Designing a minibinder against a ProQ/FinO domain protein

Our target is a ProQ/FinO domain-containing protein from the Sinorhizobium/Ensifer group: MGQKPATTKFSRKNSSPVLAREREVAKTEAINTLLTRSIAILPAKLGDPIRPFALGLWNDIRPLLKPEISVTALRKAMATYVHSRSYQIAVARPGSFRHDINGEPVEPVSDADRLDALKKHESFKEGDGLSRPEPAAPAPLSKTEAIRLSLLRRKETRR

Our starting binder has 65 residues: SEEEKIEKLKSLIRYFFGEEAEEYIKKIFSSEESREELENLYDEFFFSDKRYIKEKIEELKLKNQ

Predicted complex (target, then binder):
């Protein structure tokens, strides 16, 4: 008989982590080079796990910005990494956790935020179609999450 | 540039709160500490969860009852 644990995905403490590829490492290197030190939450090499950020992590990262670098540059580098497909998949997976600046888990990603990440992941155009980590729970995302993503893209591309 | 920053912060509040935004602006801008927190929330908004940012702005308003 087809016995599948219908709820185990959400009850699992850890599903398989999403691992950084070269494109994610390049994006996190771009962040780390703006800081007075590298931070452990960011994958540094291929195969390092992608760890969703704690809410409010900006307040821990912002003070590390090199004094000659603009806040805008850091914000843009952070956005580029966070909006990557792999990061959104890492947020969306069942049992995902948010992590502090040292890479330590602090709380589960909320169901609302996982659904938002699923919508962002599904709205990516071609790009990463060859690498397809499956969304664990495809639930409809709210239209307001798409608006936020559009705001971020418009702000950066309207030059 | 300070004026541009203030308008960006007000735009963020209007995005979340619409017709109620002026009340939020009045309360939050009455405190320099709350405005500085709002500046950090503005930068964080571009890569963080919308729900979290809205909740933090609501907290800022309540702090300035």
């Amino acid at each position: 008989m087809g016995q599948k644990p219908a709820t185990t995905k959400f009850s699992r403490k850890n599903s398989s982590p999403v691992l950084a590829r070269e494109r994610e490492v390049a994006k996190t290197e771009a962040i780390n080079t703006l800081l007075t030190r590298s931070i452990a939450i960011l994958p540094a090499k291929l195969g390092d796990p992608i760890r969703p950020f704690a809410l409010g992590l900006w307040n821990d990262i912002r003070p590390l910005l090199k004094p000659e670098i603009s806040v805008t540059a850091l914000r843009k580098a952070m956005a580029t990494y966070v909006h990557s497909r792999s990061y959104q998949i890492a947020v969306a997976r069942p049992g995902s956790f948010r992590h502090d600046i040292n890479g330590e888990p602090v709380e589960p990603v909320s169901d609302a935020d996982r659904l938002d990440a699923l919508k962002k992941h599904e709205s990516f155009k071609e790009g990463d179609g060859l690498s397809r980590p499956e969304p664990a729970a495809p639930a409809p995302l709210s239209k307001t999450e798409a608006i936020r993503l559009s705001l971020l893209r418009r702000k950066e591309t309207r030059r | 540039s300070e004026e541009e920053k203030i308008e960006k912060l007000k735009s963020l509040i209007r995005y979340f709160f619409g017709e109620e935004a002026e009340e939020y602006i009045k309360k939050i801008f009455s405190s320099e500490e709350s405005r500085e927190e709002l500046e950090n929330l503005y930068d964080e908004f571009f890569f963080s969860d919308k729900r979290y940012i809205k909740e933090k702005i609501e907290e800022l308003k309540l702090k300035n009852q």

The site combines a largely hydrophobic helical surface (W58, V71, M78, A79, V82), a loop running from F53 to G56, and the charged residues R75, R98, D113 and D116. The binder meets it with helix 3, helix 4 and the loop between them. Every structure and binding effect here is computed, not measured. We compare each candidate with the baseline, meaning the best design so far.

Candidate 1. We begin with the binder mutations F47K and K50D. F47, on helix 3, rests against target W58, M78, A79 and V82, while K50, on helix 4, has no lasting contact. Predicted affinity decreases sharply, and no reliable complex emerges. A charged lysine probably suits that hydrophobic patch poorly, although K50D may contribute.

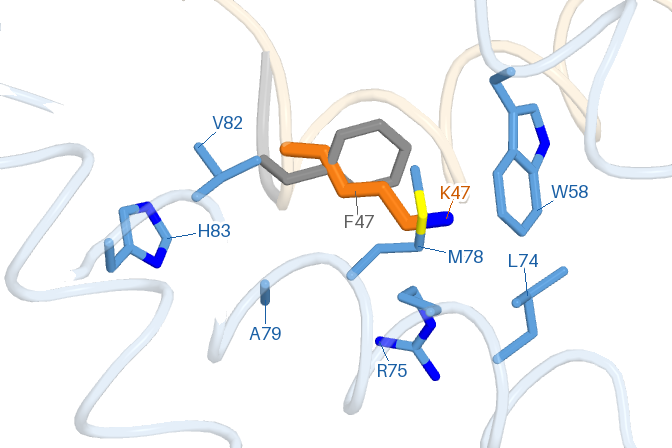
F47K overlaid on the baseline pose near target W58, M78 and V82, with the old side chain gray, the new one orange and target residues blue. Throughout, dashed lines are the polar contacts of just the one model drawn; the text counts only contacts that most of the models share.

Candidate 2. Next, F47Y adds a hydroxyl to the same ring, and R51Y replaces a helix 4 arginine that forms a salt bridge with target D113. This pair is predicted to bind far worse, with no dependable placement. Burying a hydroxyl could be costly, but we cannot separate the two effects.

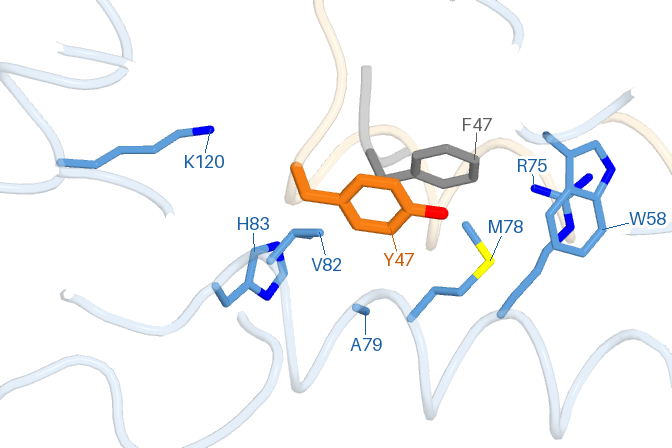
F47Y beside target W58, M78, A79 and V82.

Candidate 3. Here we combine D43L and Y52R. Binder D43 lies against target W58, V71 and R75, forming a salt bridge with the last; Y52 contacts L55 and G56 and hydrogen-bonds to the G56 backbone. The modelled interface deteriorates badly, leaving the pose uncertain. Leucine cannot pair with R75, and arginine lacks tyrosine's ring, so either change could be responsible.

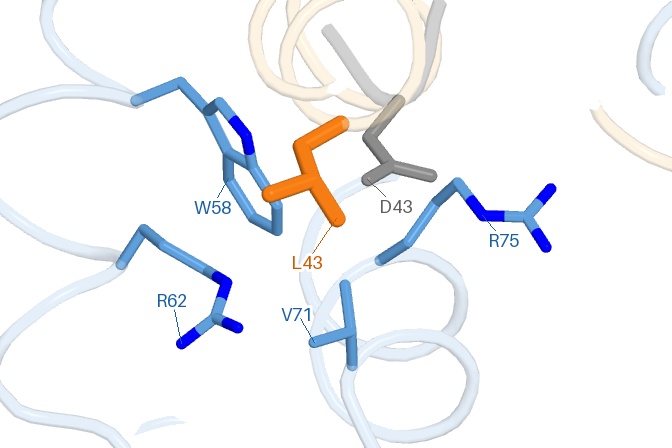
D43L overlaid on the baseline pose near target W58, V71 and R75.

Candidate 4. E44K reverses a charge on helix 3, where the glutamate contacts target G56 and W58 and hydrogen-bonds to the G56 backbone. We see a large decrease in predicted affinity and no trustworthy pose. Glutamate can accept a hydrogen bond from a backbone amide and lysine cannot, which may explain the loss.

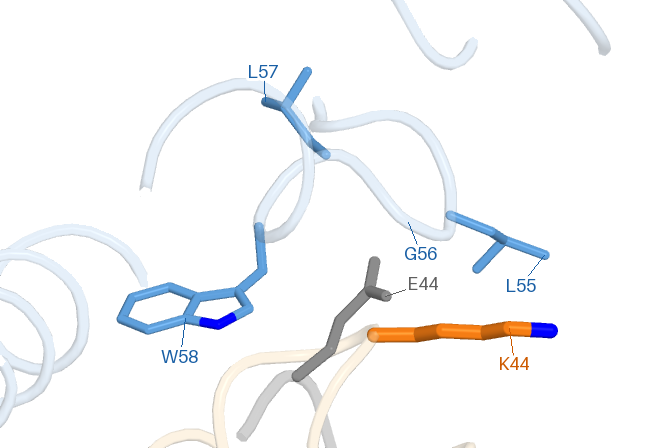
E44K beside target L55, G56, L57 and W58.

Candidate 5. Now E44Y puts a ring at that G56 contact, while R51K swaps the binder's partner for D113 for another positive residue. The candidate is predicted to bind much worse and has no convincing placement. Since R51K keeps its charge, the lost carboxylate is the likelier cause, though it is not isolated.

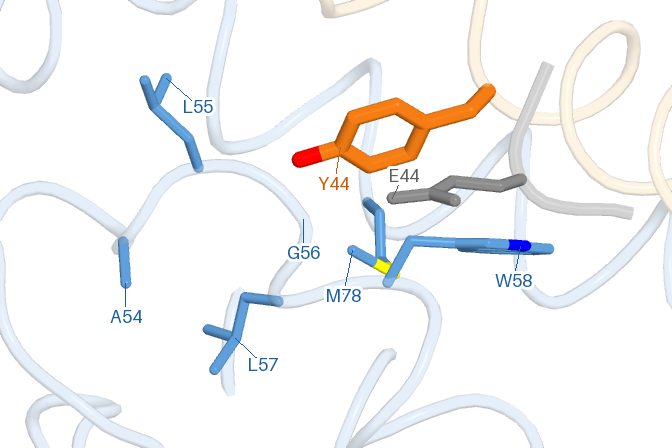
E44Y beside target L55, G56, W58 and M78.

Candidate 6. We pair E44R with D49Q. Besides E44's contact with G56, this involves the binder's loop, where D49 bridges to target R98 but sits against the like-charged D113. Predicted affinity decreases steeply, and the complex is unresolved. Every E44 replacement so far fits a need for its carboxylate, although D49Q could also matter.

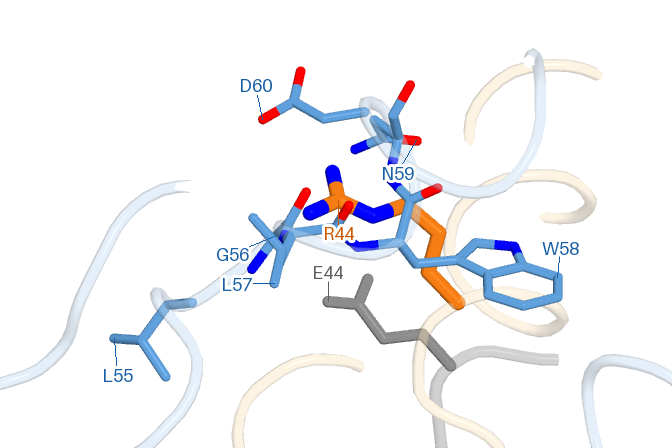
E44R overlaid on the baseline pose near target G56, L57 and W58.

Candidate 7. L9A shortens a helix 1 side chain that makes no sustained target contact. The modelled interface improves, and this becomes our baseline. A9 does not engage the target either, but the pose shifts and binder F47 gains contact with R75. The effect is presumably indirect, perhaps through how the binder's helices fit together.

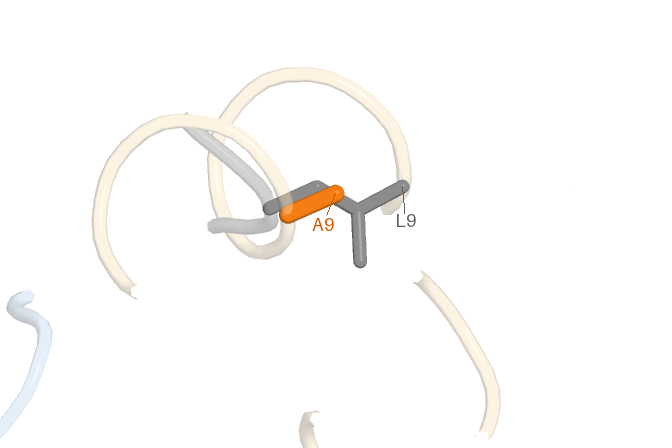
L9A with the old binder overlaid on the new pose, and no target residue near enough to draw.

Candidate 8. With A9 in place, we try Y42E and F47L on helix 3. Y42 only grazes target R75 and P140, whereas F47 contacts W58, R75, M78, A79 and V82. The result is predicted to bind worse. E42 makes no steady contact, and L47 reaches F53, M78 and V82 but misses W58. In the shifted pose, binder F46 moves onto M78, A79 and V82, and Y15 leaves P138. Leucine may fill the patch less well, though Y42E could share the blame.

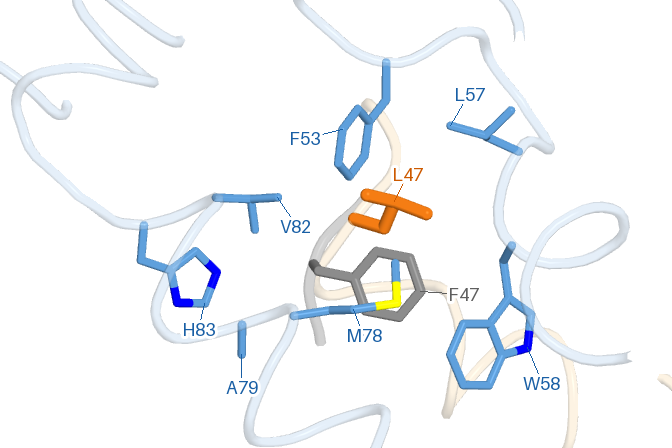
F47L among target F53, W58, M78 and V82.

Candidate 9. The mutations are K5R, at a helix 1 position with no regular target contact, and D49S, which removes the aspartate that pairs with R98 and lies near D113. Predicted affinity increases, so both mutations join the baseline. R5 remains off the interface, while S49 hydrogen-bonds to D113. As the pose shifts, binder E44 gains contact with G56 and F46 with A137, while F47 loses R75 and A79. Trading repulsion for a hydrogen bond plausibly outweighs the lost salt bridge, but K5R may contribute.

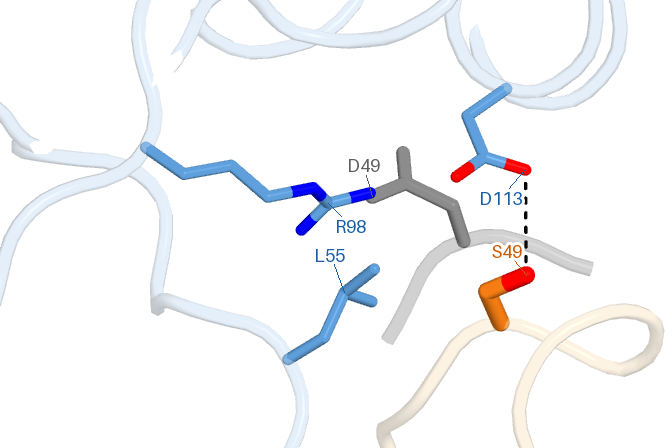
D49S with target L55, R98 and D113.

Candidate 10. We turn to E7D and F46L. E7, on helix 1, has no stable target contact. F46, on helix 3, lies against target R75, A137 and P138, and its backbone hydrogen-bonds to H83. The modelled interface deteriorates. L46 keeps R75 and H83 but loses A137 and P138; the pose moves, and binder N40 alters its hydrogen bond to W58. Leucine may offer too little surface, although E7D is not ruled out.

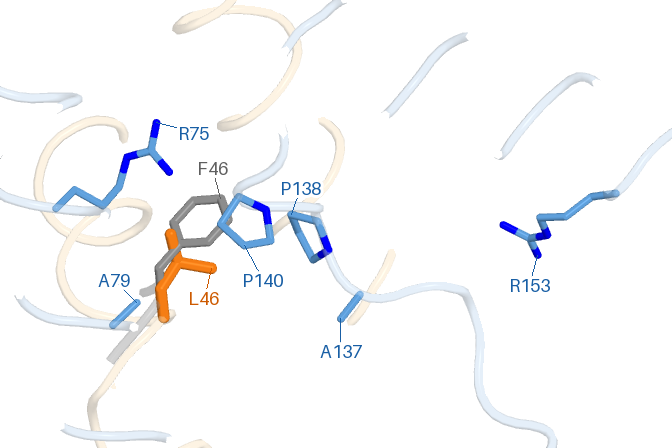
F46L near target R75, A137 and P138.

Candidate 11. This one carries K8R and S49V. Binder K8 sits near the similarly charged target R75, and S49 hydrogen-bonds to D113. Predicted affinity decreases dramatically, with no credible pose. Valine has no hydroxyl to offer D113, and arginine keeps the positive charge near R75 while adding bulk; either might hurt.

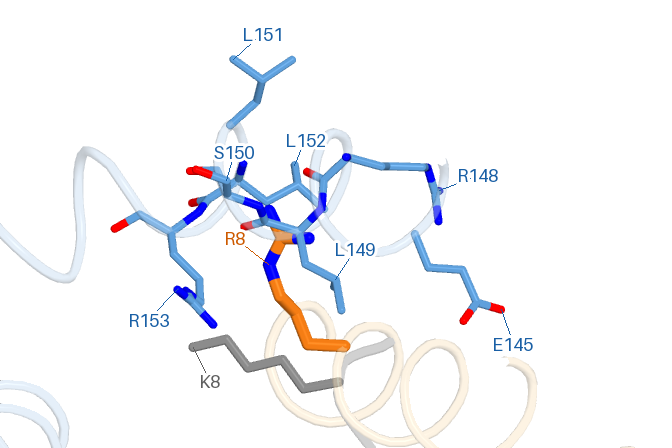
K8R overlaid on the baseline pose near target R148, L149 and R153.

Candidate 12. F46Y, on its own, adds a hydroxyl to the ring that contacts R75, A137 and P138. It is predicted to bind worse. Y46 retains R75 and the backbone bond to H83 but loses A137 and P138, and the shifted pose costs binder N40 a hydrogen bond to R62. Aromatic character alone appears insufficient here.

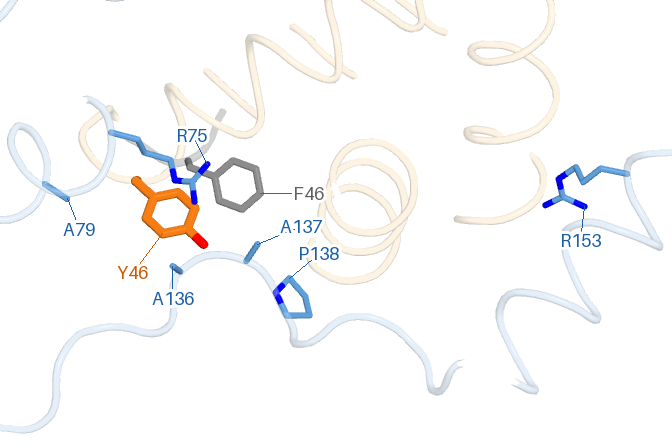
F46Y near target R75, A137 and P138.

Candidate 13. F46Q exchanges that same ring for a flexible, polar side chain. Predicted affinity decreases. Q46 keeps R75 and H83 without A137 or P138. Elsewhere, binder E44 loses packing against G56, R51 loses its bridge to D113, and N40 bonds differently to W58. Taken with leucine and tyrosine, this suggests that phenylalanine's shape and nonpolar surface both count.

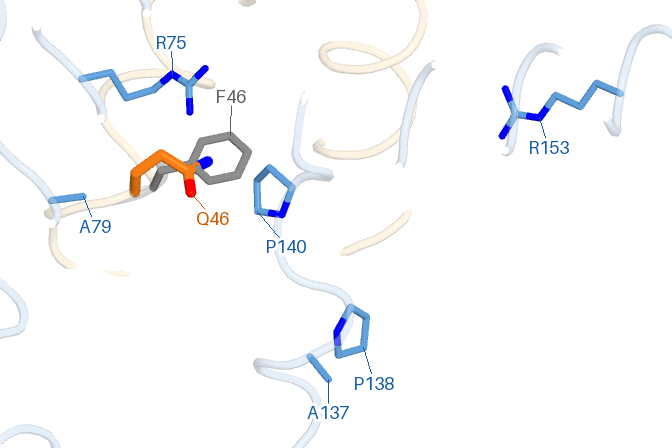
F46Q near target R75, A79, A137 and P138.

Candidate 14. One position earlier on helix 3, F45L changes a residue that rests on target P140. The modelled interface deteriorates severely, and the binder has no well-defined placement. Aromatic rings stack well on proline, but so small a contact hardly explains the size of the loss; F45 may also support the binder's fold.

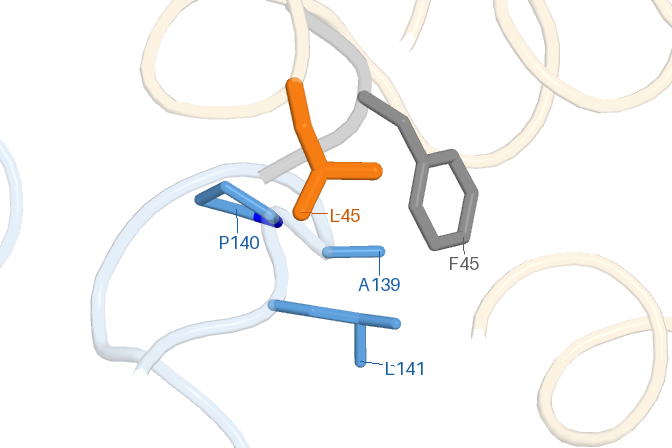
F45L beside target A139, P140 and L141.

Candidate 15. R51E reverses the charge of a binder residue that now contacts A112 and forms salt bridges with D113 and D116. Predicted affinity is essentially unchanged, and we keep the baseline. E51 has no persistent contact, the pose shifts, and binder N40 loses its bond to R62. Those salt bridges seem to add little, perhaps because they are exposed to water.

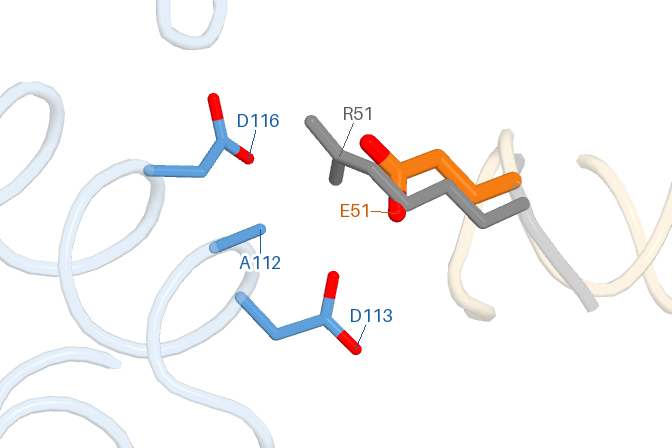
R51E near target A112, D113 and D116.

Candidate 16. E55K reverses another helix 4 charge, at a position with no consistent target contact. The candidate is predicted to bind better and becomes the baseline. K55 stays off the interface, but the pose adjusts: binder E44 gains a hydrogen bond to the L57 backbone, and F47 reaches F53. Meanwhile N40 loses its bonds to W58 and R62, and F46 leaves A137. Better seating of E44 and F47 may explain the gain, though how K55 produces it is unclear.

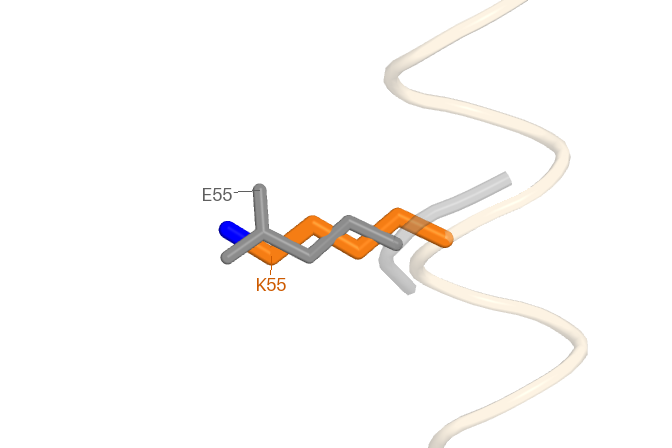
E55K, with no target residue near enough to draw.

Candidate 17. We combine E4K, at a helix 1 position lacking steady contact, with Y42E, where the tyrosine just brushes target R75. Predicted affinity decreases. Neither new residue engages the target, and the shifted pose loses the E44 bond to L57 and the F47 contact with F53. Y42 may help position helix 3, but it is never changed alone.

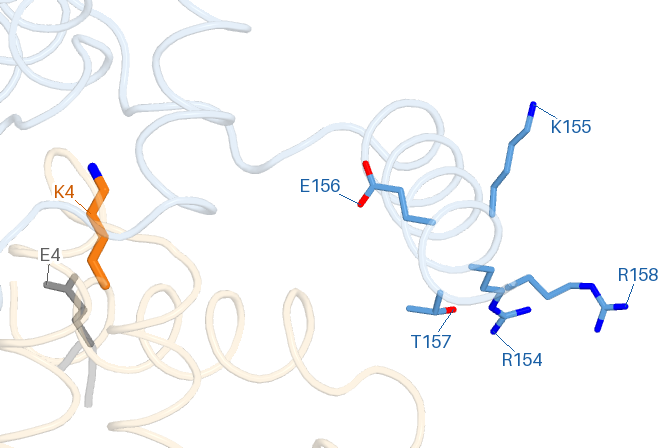
E4K near target R154, K155 and R158.

Candidate 18. S48M enlarges a binder loop residue that lightly touches target L55, and R51M removes the charge paired with D113 and D116. The pair is predicted to bind far worse, without a reliable pose. Because R51E was tolerated, crowding at position 48 is the stronger suspect, though methionine at 51 could have its own cost.

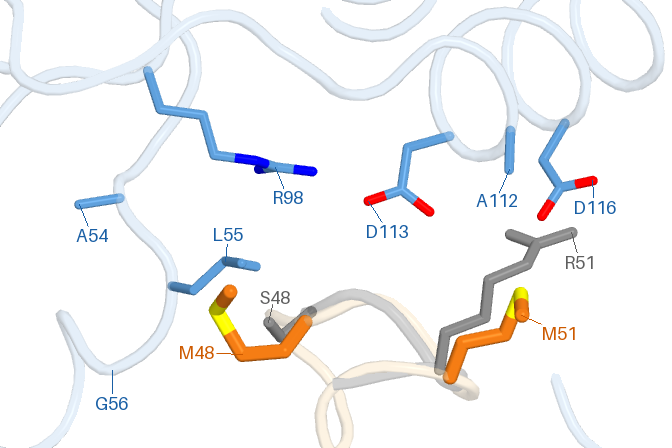
S48M and R51M overlaid on the baseline pose near target L55, D113 and D116.

The best design is candidate 16, carrying K5R, L9A, D49S and E55K. It has a confidently modelled interface and is predicted to bind far better than the start: SEEERIEKAKSLIRYFFGEEAEEYIKKIFSSEESREELENLYDEFFFSSKRYIKKKIEELKLKNQ

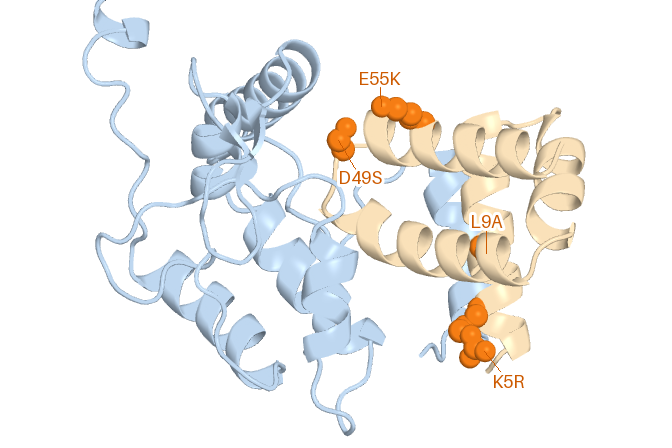
The final complex, with the target pale blue, the binder pale orange and side chains that differ from the start shown as orange spheres.

So what does this target want? The predictions favor phenylalanine at binder position 47, against target F53, W58, M78 and V82, with phenylalanines also at 45 and 46. They favor glutamate at 44, bonding to the G56 and L57 backbone, and a small hydrogen-bond donor at 49, facing D113. Binder D43, paired with R75, and Y52, against L55 and G56, are worth keeping, although they were only changed together. R51's salt bridges appear dispensable.

The predictions argue against a positive charge at 44, against smaller or more polar replacements for the phenylalanines and, less certainly, against bulk at 48, valine at 49 or glutamate at 42. They also favor attention beyond the contact surface, where A9 and K55 each raise predicted affinity, apparently by changing how the binder sits.